Q: The target is a LytTR family DNA-binding domain-containing protein from Pediococcus pentosaceus.

Target sequence: MRVEIDPNIKEGEVIIRAPEFTKNITEIQELIKRQNATQKVMTFYSGSTEFYLEVGDILFFETEDRQVRAHTENQLYTTHQRLYELEENLPIEFIRISKSCIVNVNKILALTKSCRTA

Starting nanobody, numbered sequentially along its chain: EVQLQASGGGLVQAGGSLRLSCAASGSIDEIVMMAWYRQSPGKERELVAKSTYDYKHYADSVKGRFTISNDAAKNTVDLQMNSLKPEDTAVYYCNAYYLQDSGDRYILNNVWGQGTQVTVSS

Predicted starting complex, target first:
Amino acid sequence: MRVEIDPNIKEGEVIIRAPEFTKNITEIQELIKRQNATQKVMTFYSGSTEFYLEVGDILFFETEDRQVRAHTENQLYTTHQRLYELEENLPIEFIRISKSCIVNVNKILALTKSCRTA
Amino acid sequence: EVQLQASGGGLVQAGGSLRLSCAASGSIDEIVMMAWYRQSPGKERELVAKSTYDYKHYADSVKGRFTISNDAAKNTVDLQMNSLKPEDTAVYYCNAYYLQDSGDRYILNNVWGQGTQVTVSS
Repeated sequence: MRVEIDPNIKEGEVIIRAPEFTKNITEIQELIKRQNATQKVMTFYSGSTEFYLEVGDILFFETEDRQVRAHTENQLYTTHQRLYELEENLPIEFIRISKSCIVNVNKILALTKSCRTA
Repeated sequence: EVQLQASGGGLVQAGGSLRLSCAASGSIDEIVMMAWYRQSPGKERELVAKSTYDYKHYADSVKGRFTISNDAAKNTVDLQMNSLKPEDTAVYYCNAYYLQDSGDRYILNNVWGQGTQVTVSS
């Protein structure tokens, strides 16, 4: 089995190379599909607009001015949940790295220093 | 480079206790998460306990019996395992995420330790 890590891609991919389509390949596809279908969706805000986002698309959460912000690749959102509530409710790939920041380790390899407070 | 060393495994009778320890060494600015996983033969590796800044999580199968604790001064995480059952027999692995200061940002790294065998006899 070969696994390649490329820090330049935005989203991981699964490549199955085979000389023909078989039942074993179908079972792998169904496992991947089932995992994606159980992705957690949560409510976020941008201004007065409500958004329903898959949490796996969020890079990190931070607190600023008593507000919790959710950062994605494209846009900044807010949430009504506090960081301690998020820590209990988010999938395991979200790691609280400080009193002010929770990081999605599947998306983040480097952090700005504003995400850390002394 | 950070390395993790797990120790404290062994053979114990059911109902007994063991304490596992995981020590981090190397260029360490800050460990932000330490965890214990286990793997039984023929099964996938599973999370046992996780400790972050102010939160601890336990698998349902070990709640009330296992306790994870940190010693920040020594960069260690321990797993106190009480009321051990034959089903707890596995190789136990420690895992950590740590930050490394690169000048203008922090780099988040993941590292795994070598396993330590825990065998619980009936």

A: All structures and binding changes here are predictions, not measurements.

Q: How does M33->I + Y53->W in the nanobody affect complex formation?

A: It is predicted to be disfavoured. M33 in CDR1 rests against target I95, and Y53 in CDR2 against target S98 and K99. Branching or a larger ring may fit poorly, but the mutant cannot be placed reliably. The starting design remains the baseline.

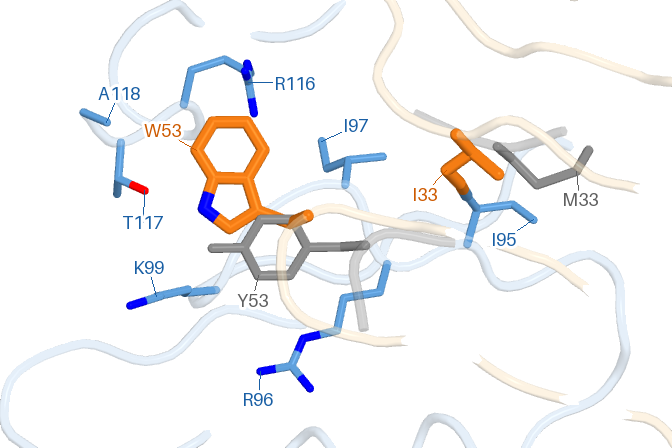
M33->I + Y53->W near target I95 and K99, with old side chains gray, new ones orange and target residues blue. Dashes in these pictures mark polar contacts in a single prediction; a bond that most other predictions lack is treated as absent in the text.

Q: Tighter or looser binding after D54->Q + L108->I?

A: Tighter, by prediction, so this becomes the baseline. Q54 gives up a salt bridge with target R96 but removes a negative charge beside target E87. In CDR3, binder I108 keeps the backbone hydrogen bond to target L109 and shifts its packing from target V105 to target I108 and L111. Less repulsion or a better hydrophobic fit could be responsible.

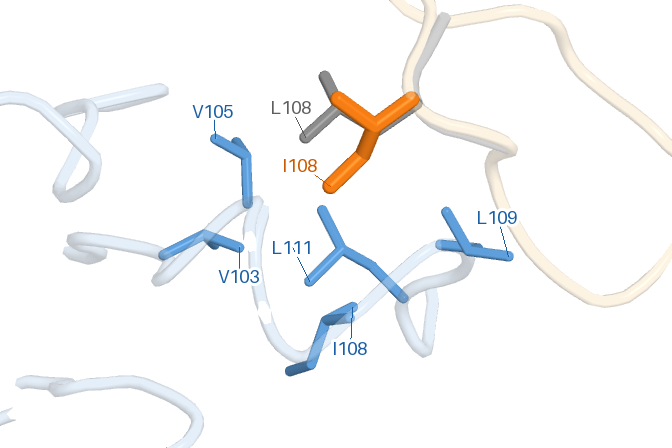
L108->I among target V105, I108, L109 and L111.

Q: Which way does Y97->P + L99->K shift affinity?

A: Downward; affinity likely drops sharply. In CDR3, Y97 covers target I95 and V105, while L99 meets target L111 and R116. No dependable complex emerges, but proline removes the aromatic ring and may distort the backbone, and lysine could repel that arginine.

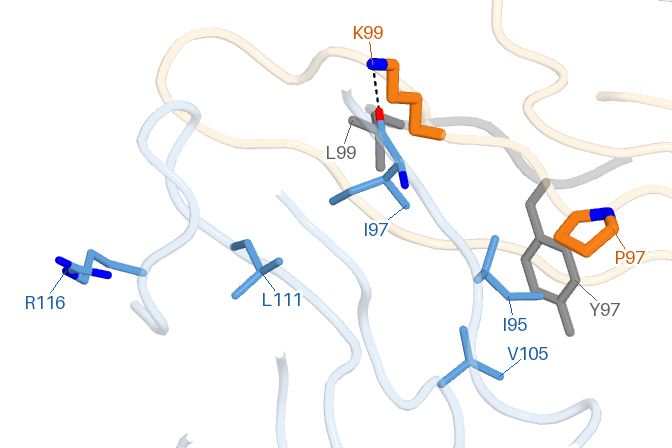
Y97->P + L99->K near target I95, V105, L111 and R116.

Q: In what direction, if any, would Y53->S + Y97->T move binding?

A: Steeply downward, in the prediction. Y53 lies across target R96, S98 and K99, and Y97 on target I95 and V105. The mutant's placement is uncertain, but small polar side chains probably cannot cover what these rings do.

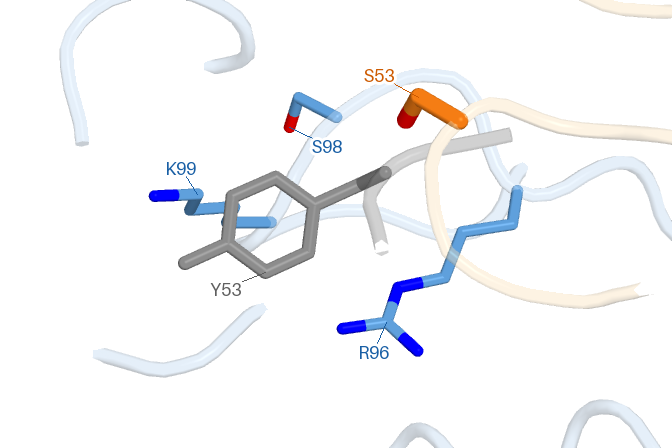
Y53->S beside target R96, S98 and K99.

Q: What happens to binding in the K50->R + R105->I mutant?

A: It likely goes up, and both swaps carry forward. K50 in CDR2 only grazes target I92 and F94, whereas R50 hydrogen-bonds to both backbones and leans on that isoleucine, plausibly through its longer reach and extra donors. In CDR3, position 105 trades target A110 for L111.

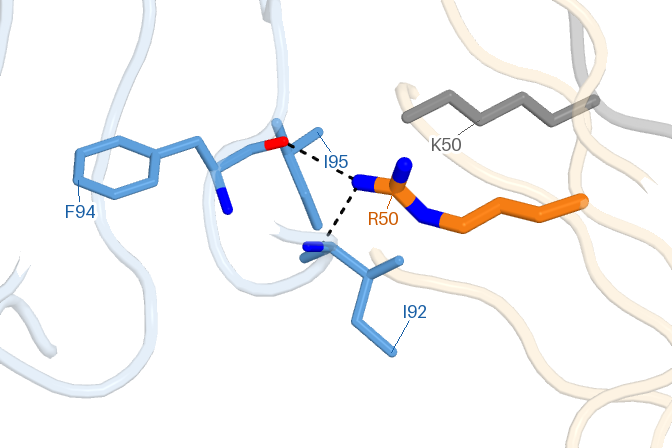
K50->R beside target I92, F94 and I95.

Q: What does T52->G + Y106->R do to complex formation?

A: It is predicted to be favoured, giving a new baseline. G52 loses threonine's hydrogen bond to target E87, but the Y53 backbone now bonds to that glutamate, and Q54 to target R96. Glycine may let CDR2 settle differently. R106 keeps the backbone pairing with target L111 while losing tyrosine's packing on target L111 and K113, so its contacts suggest no obvious benefit.

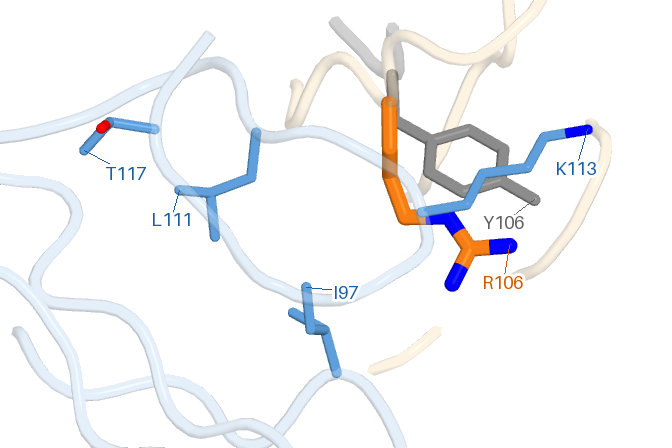
Y106->R near target L111 and K113.

Q: Tighter or looser with D104->Q + R106->G?

A: Looser, as modelled. These CDR3 positions keep their backbone bonds to target K113 and L111. Nearby, however, binder D101 and G103 both let go of target K113, with D101 turning to target R116. A more flexible loop might hold the lysine less well.

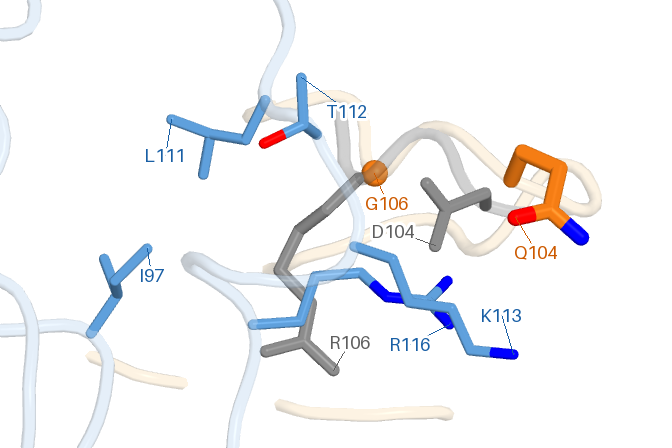
D104->Q + R106->G near target L111, K113 and R116.

Q: Which way does affinity go with D101->W + I108->W?

A: It likely falls a long way. D101 forms a salt bridge with target K113, and binder I108 now nestles among target I97, V103 and L109. The mutant has no trustworthy placement, so lost charge pairing and crowding are only inferences.

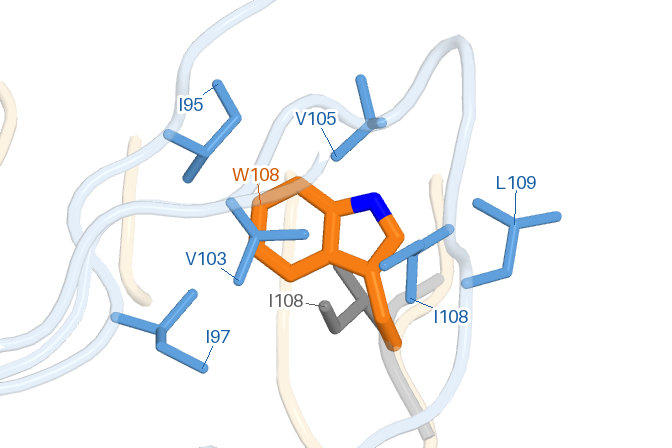
I108->W laid onto the baseline pose, near target I97, V103 and L109.

Q: Where would Y53->D + I108->V move binding?

A: Far downward, by prediction. D53 keeps the backbone bond to target E87 but brings a like charge close to it, and the ring's packing on target R96, S98 and K99 disappears. The shorter V108 holds target L109 but no longer reaches target I97 or V103. Both swaps plausibly cost something.

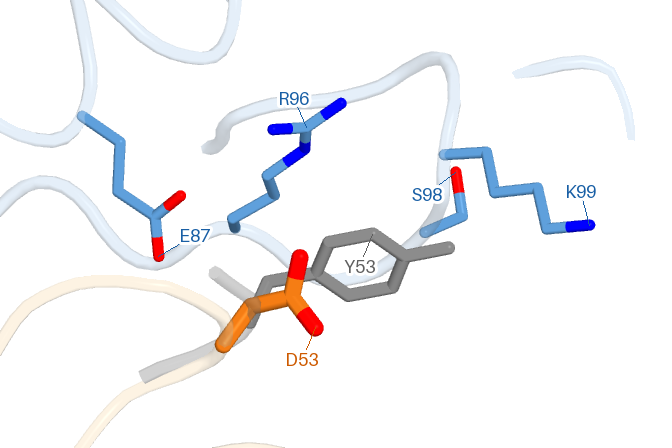
Y53->D among target E87, R96, S98 and K99.

Q: What happens to binding with Y97->R + I108->D?

A: It likely goes down greatly, and no convincing complex is found. Both swaps bring charge to hydrophobic surface: target I95 and V105 for the first, target I97, V103 and L109 for the second. Burying unpaired charges is usually costly.

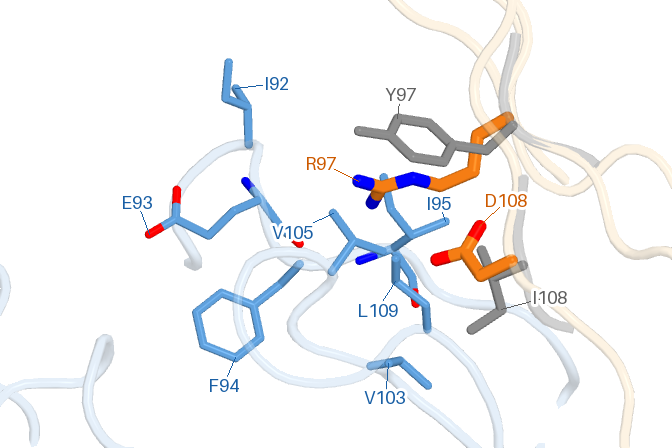
Y97->R + I108->D laid onto the baseline pose, near target I95, V103, V105 and L109.

Q: How does complex formation respond to R50->V + G52->Y?

A: It is predicted to be strongly disfavoured. Valine's side chain cannot replace arginine's hydrogen bonds to the backbone of target I92 and F94, and tyrosine may crowd the spot where glycine skims target E87. The binding geometry is too uncertain to check this.

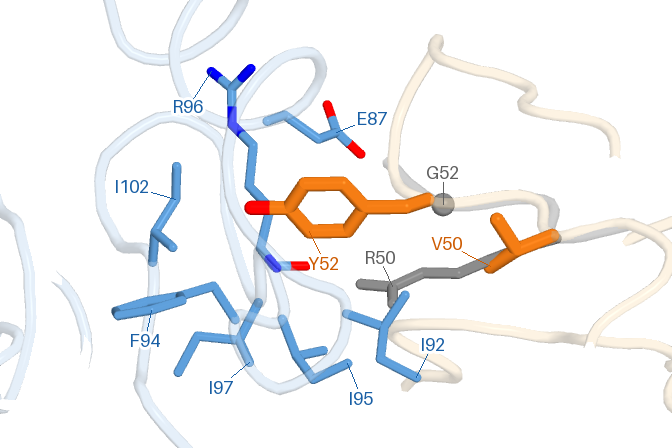
R50->V + G52->Y laid onto the baseline pose, near target E87, I92 and F94.

Q: Tighter or looser after Y55->A + N110->E?

A: Likely tighter, and this becomes the baseline. A55 still touches E87 and E88 on the target's helix and adds a backbone bond to the former. Binder H57 now hydrogen-bonds to both their backbones, so removing the ring may let CDR2 approach more closely. Binder position 110 makes no lasting contact either way, though it could contribute indirectly.

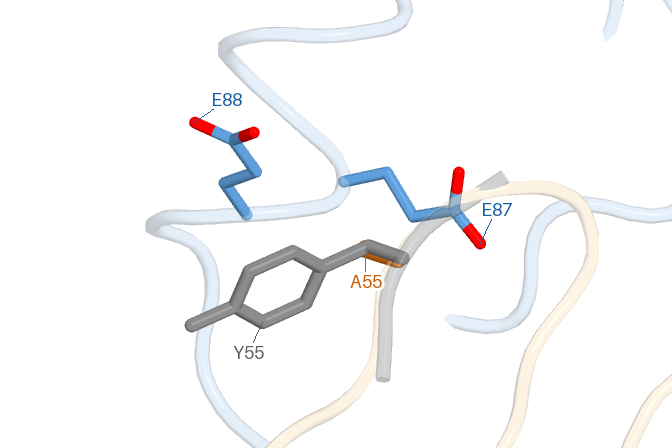
Y55->A beside target E87 and E88.

Q: Which way does R50->K + G52->R shift affinity?

A: Downward; a large drop is expected, with no reliable placement. R50's bonds to target I92 and F94 are at stake, but earlier designs dock with lysine there, which casts suspicion on bulk at position 52, despite the opposite charge of nearby target E87.

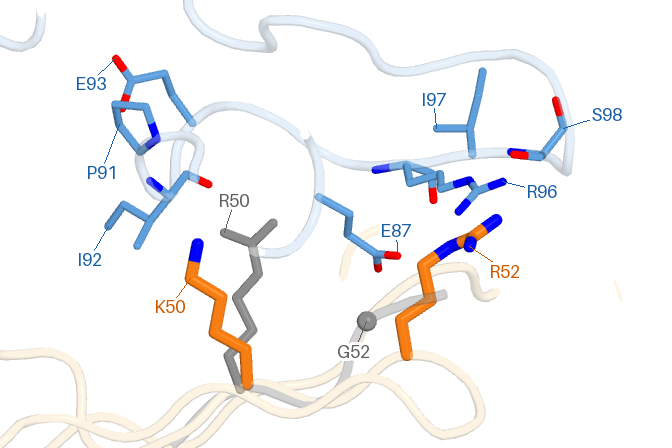
R50->K + G52->R laid onto the baseline pose, near target E87, I92 and R96.

Q: In what direction would R106->H + I108->S move binding?

A: Sharply downward, as computed. S108 loses both the hydrophobic packing and the backbone bond to target L109. H106 moves to target L109 and A110, while binder I105 takes over the pairing with target L111. CDR3 seems to slip along the target's strand, perhaps for want of its hydrophobic anchor.

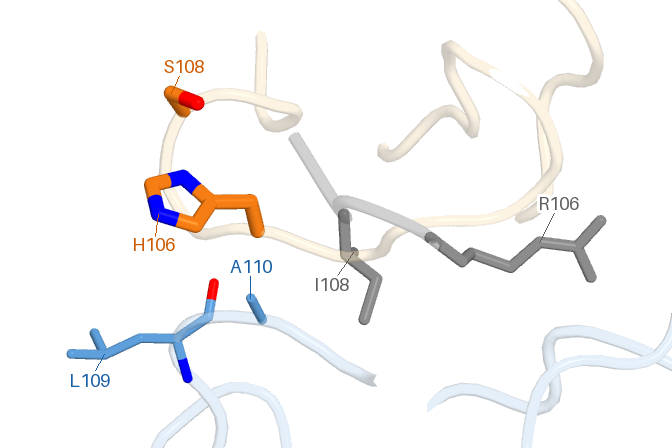
R106->H + I108->S near target L109 and A110, with the baseline laid onto the mutant's pose.

Q: What happens to binding in G52->S + H57->F?

A: It likely goes down a lot. S52 gains a hydrogen bond to target E87, but Y53 and Q54 lose theirs, and Q54 also releases target R96. Phenylalanine lacks histidine's ring nitrogens, so position 57 forfeits its bonds to target E87 and E88. One new bond apparently cannot replace that network.

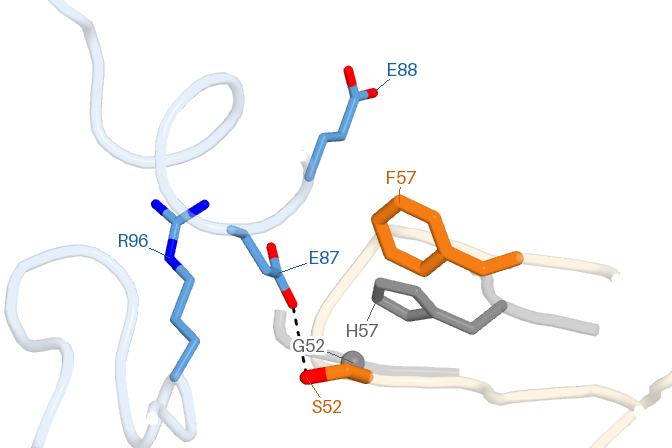
G52->S + H57->F near target E87, E88 and R96.

Q: How does R50->K + I105->V affect complex formation?

A: It is predicted to be disfavoured. K50 bonds to the backbone of target F94 but loses target I92. V105 sits against target L111 and A118, which I105 only brushes, yet G103 loses target K113 and binder I108 loses target I97. A preference for arginine fits, though neither swap is isolated.

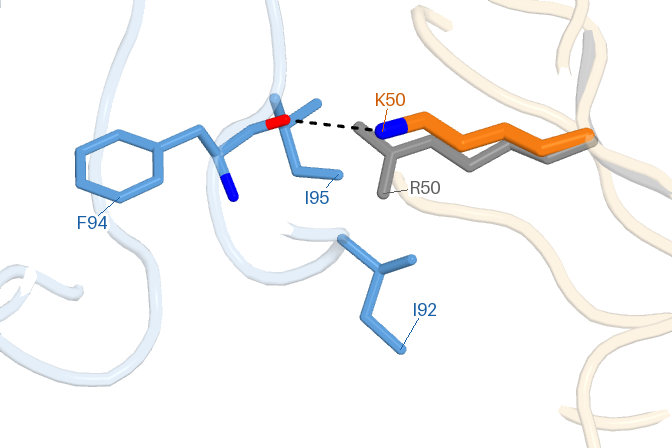
R50->K near target I92 and F94, with the baseline laid onto the mutant's pose.

Q: Which design comes out best overall?

A: The one carrying K50->R + T52->G + D54->Q + Y55->A + R105->I + Y106->R + L108->I + N110->E. It is predicted to bind far better than the start, with a confidently modelled interface.

Its sequence: EVQLQASGGGLVQAGGSLRLSCAASGSIDEIVMMAWYRQSPGKERELVARSGYQAKHYADSVKGRFTISNDAAKNTVDLQMNSLKPEDTAVYYCNAYYLQDSGDIRIINEVWGQGTQVTVSS

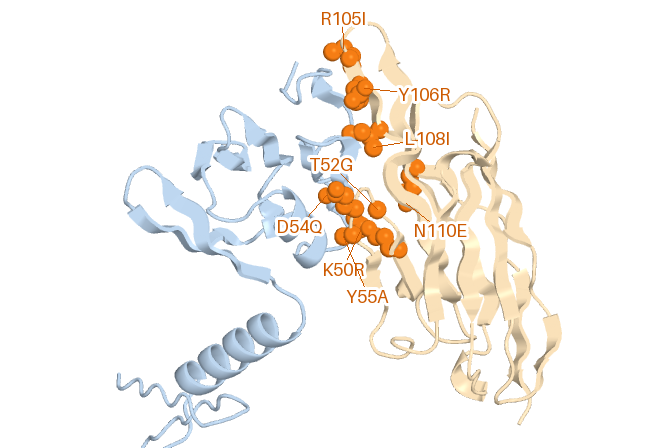
The final complex, with the target pale blue, the binder pale orange and side chains that differ from the start as orange spheres.

Q: What does this target want from a binder?

A: The predictions favour hydrophobic cover for target I95, I97, V103, V105 and L109, supplied by binder V32, M33, Y97, L99 and I108. They also favour CDR3 backbone pairing with target L109, L111 and K113, with acidic D101 beside the lysine.

In CDR2, they favour arginine at 50 to reach the target's backbone, tyrosine at 53 for packing, and small residues at 52 and 55. Neutral hydrogen-bonding side chains, Q54 and H57, suit the region around target E87, E88 and R96.

Because the swaps come in pairs, single-position preferences remain inferences. The predictions argue against bulk at binder position 52, negative charge near target E87, losing the ring at binder position 97, and anything smaller, polar or much larger than isoleucine at binder position 108.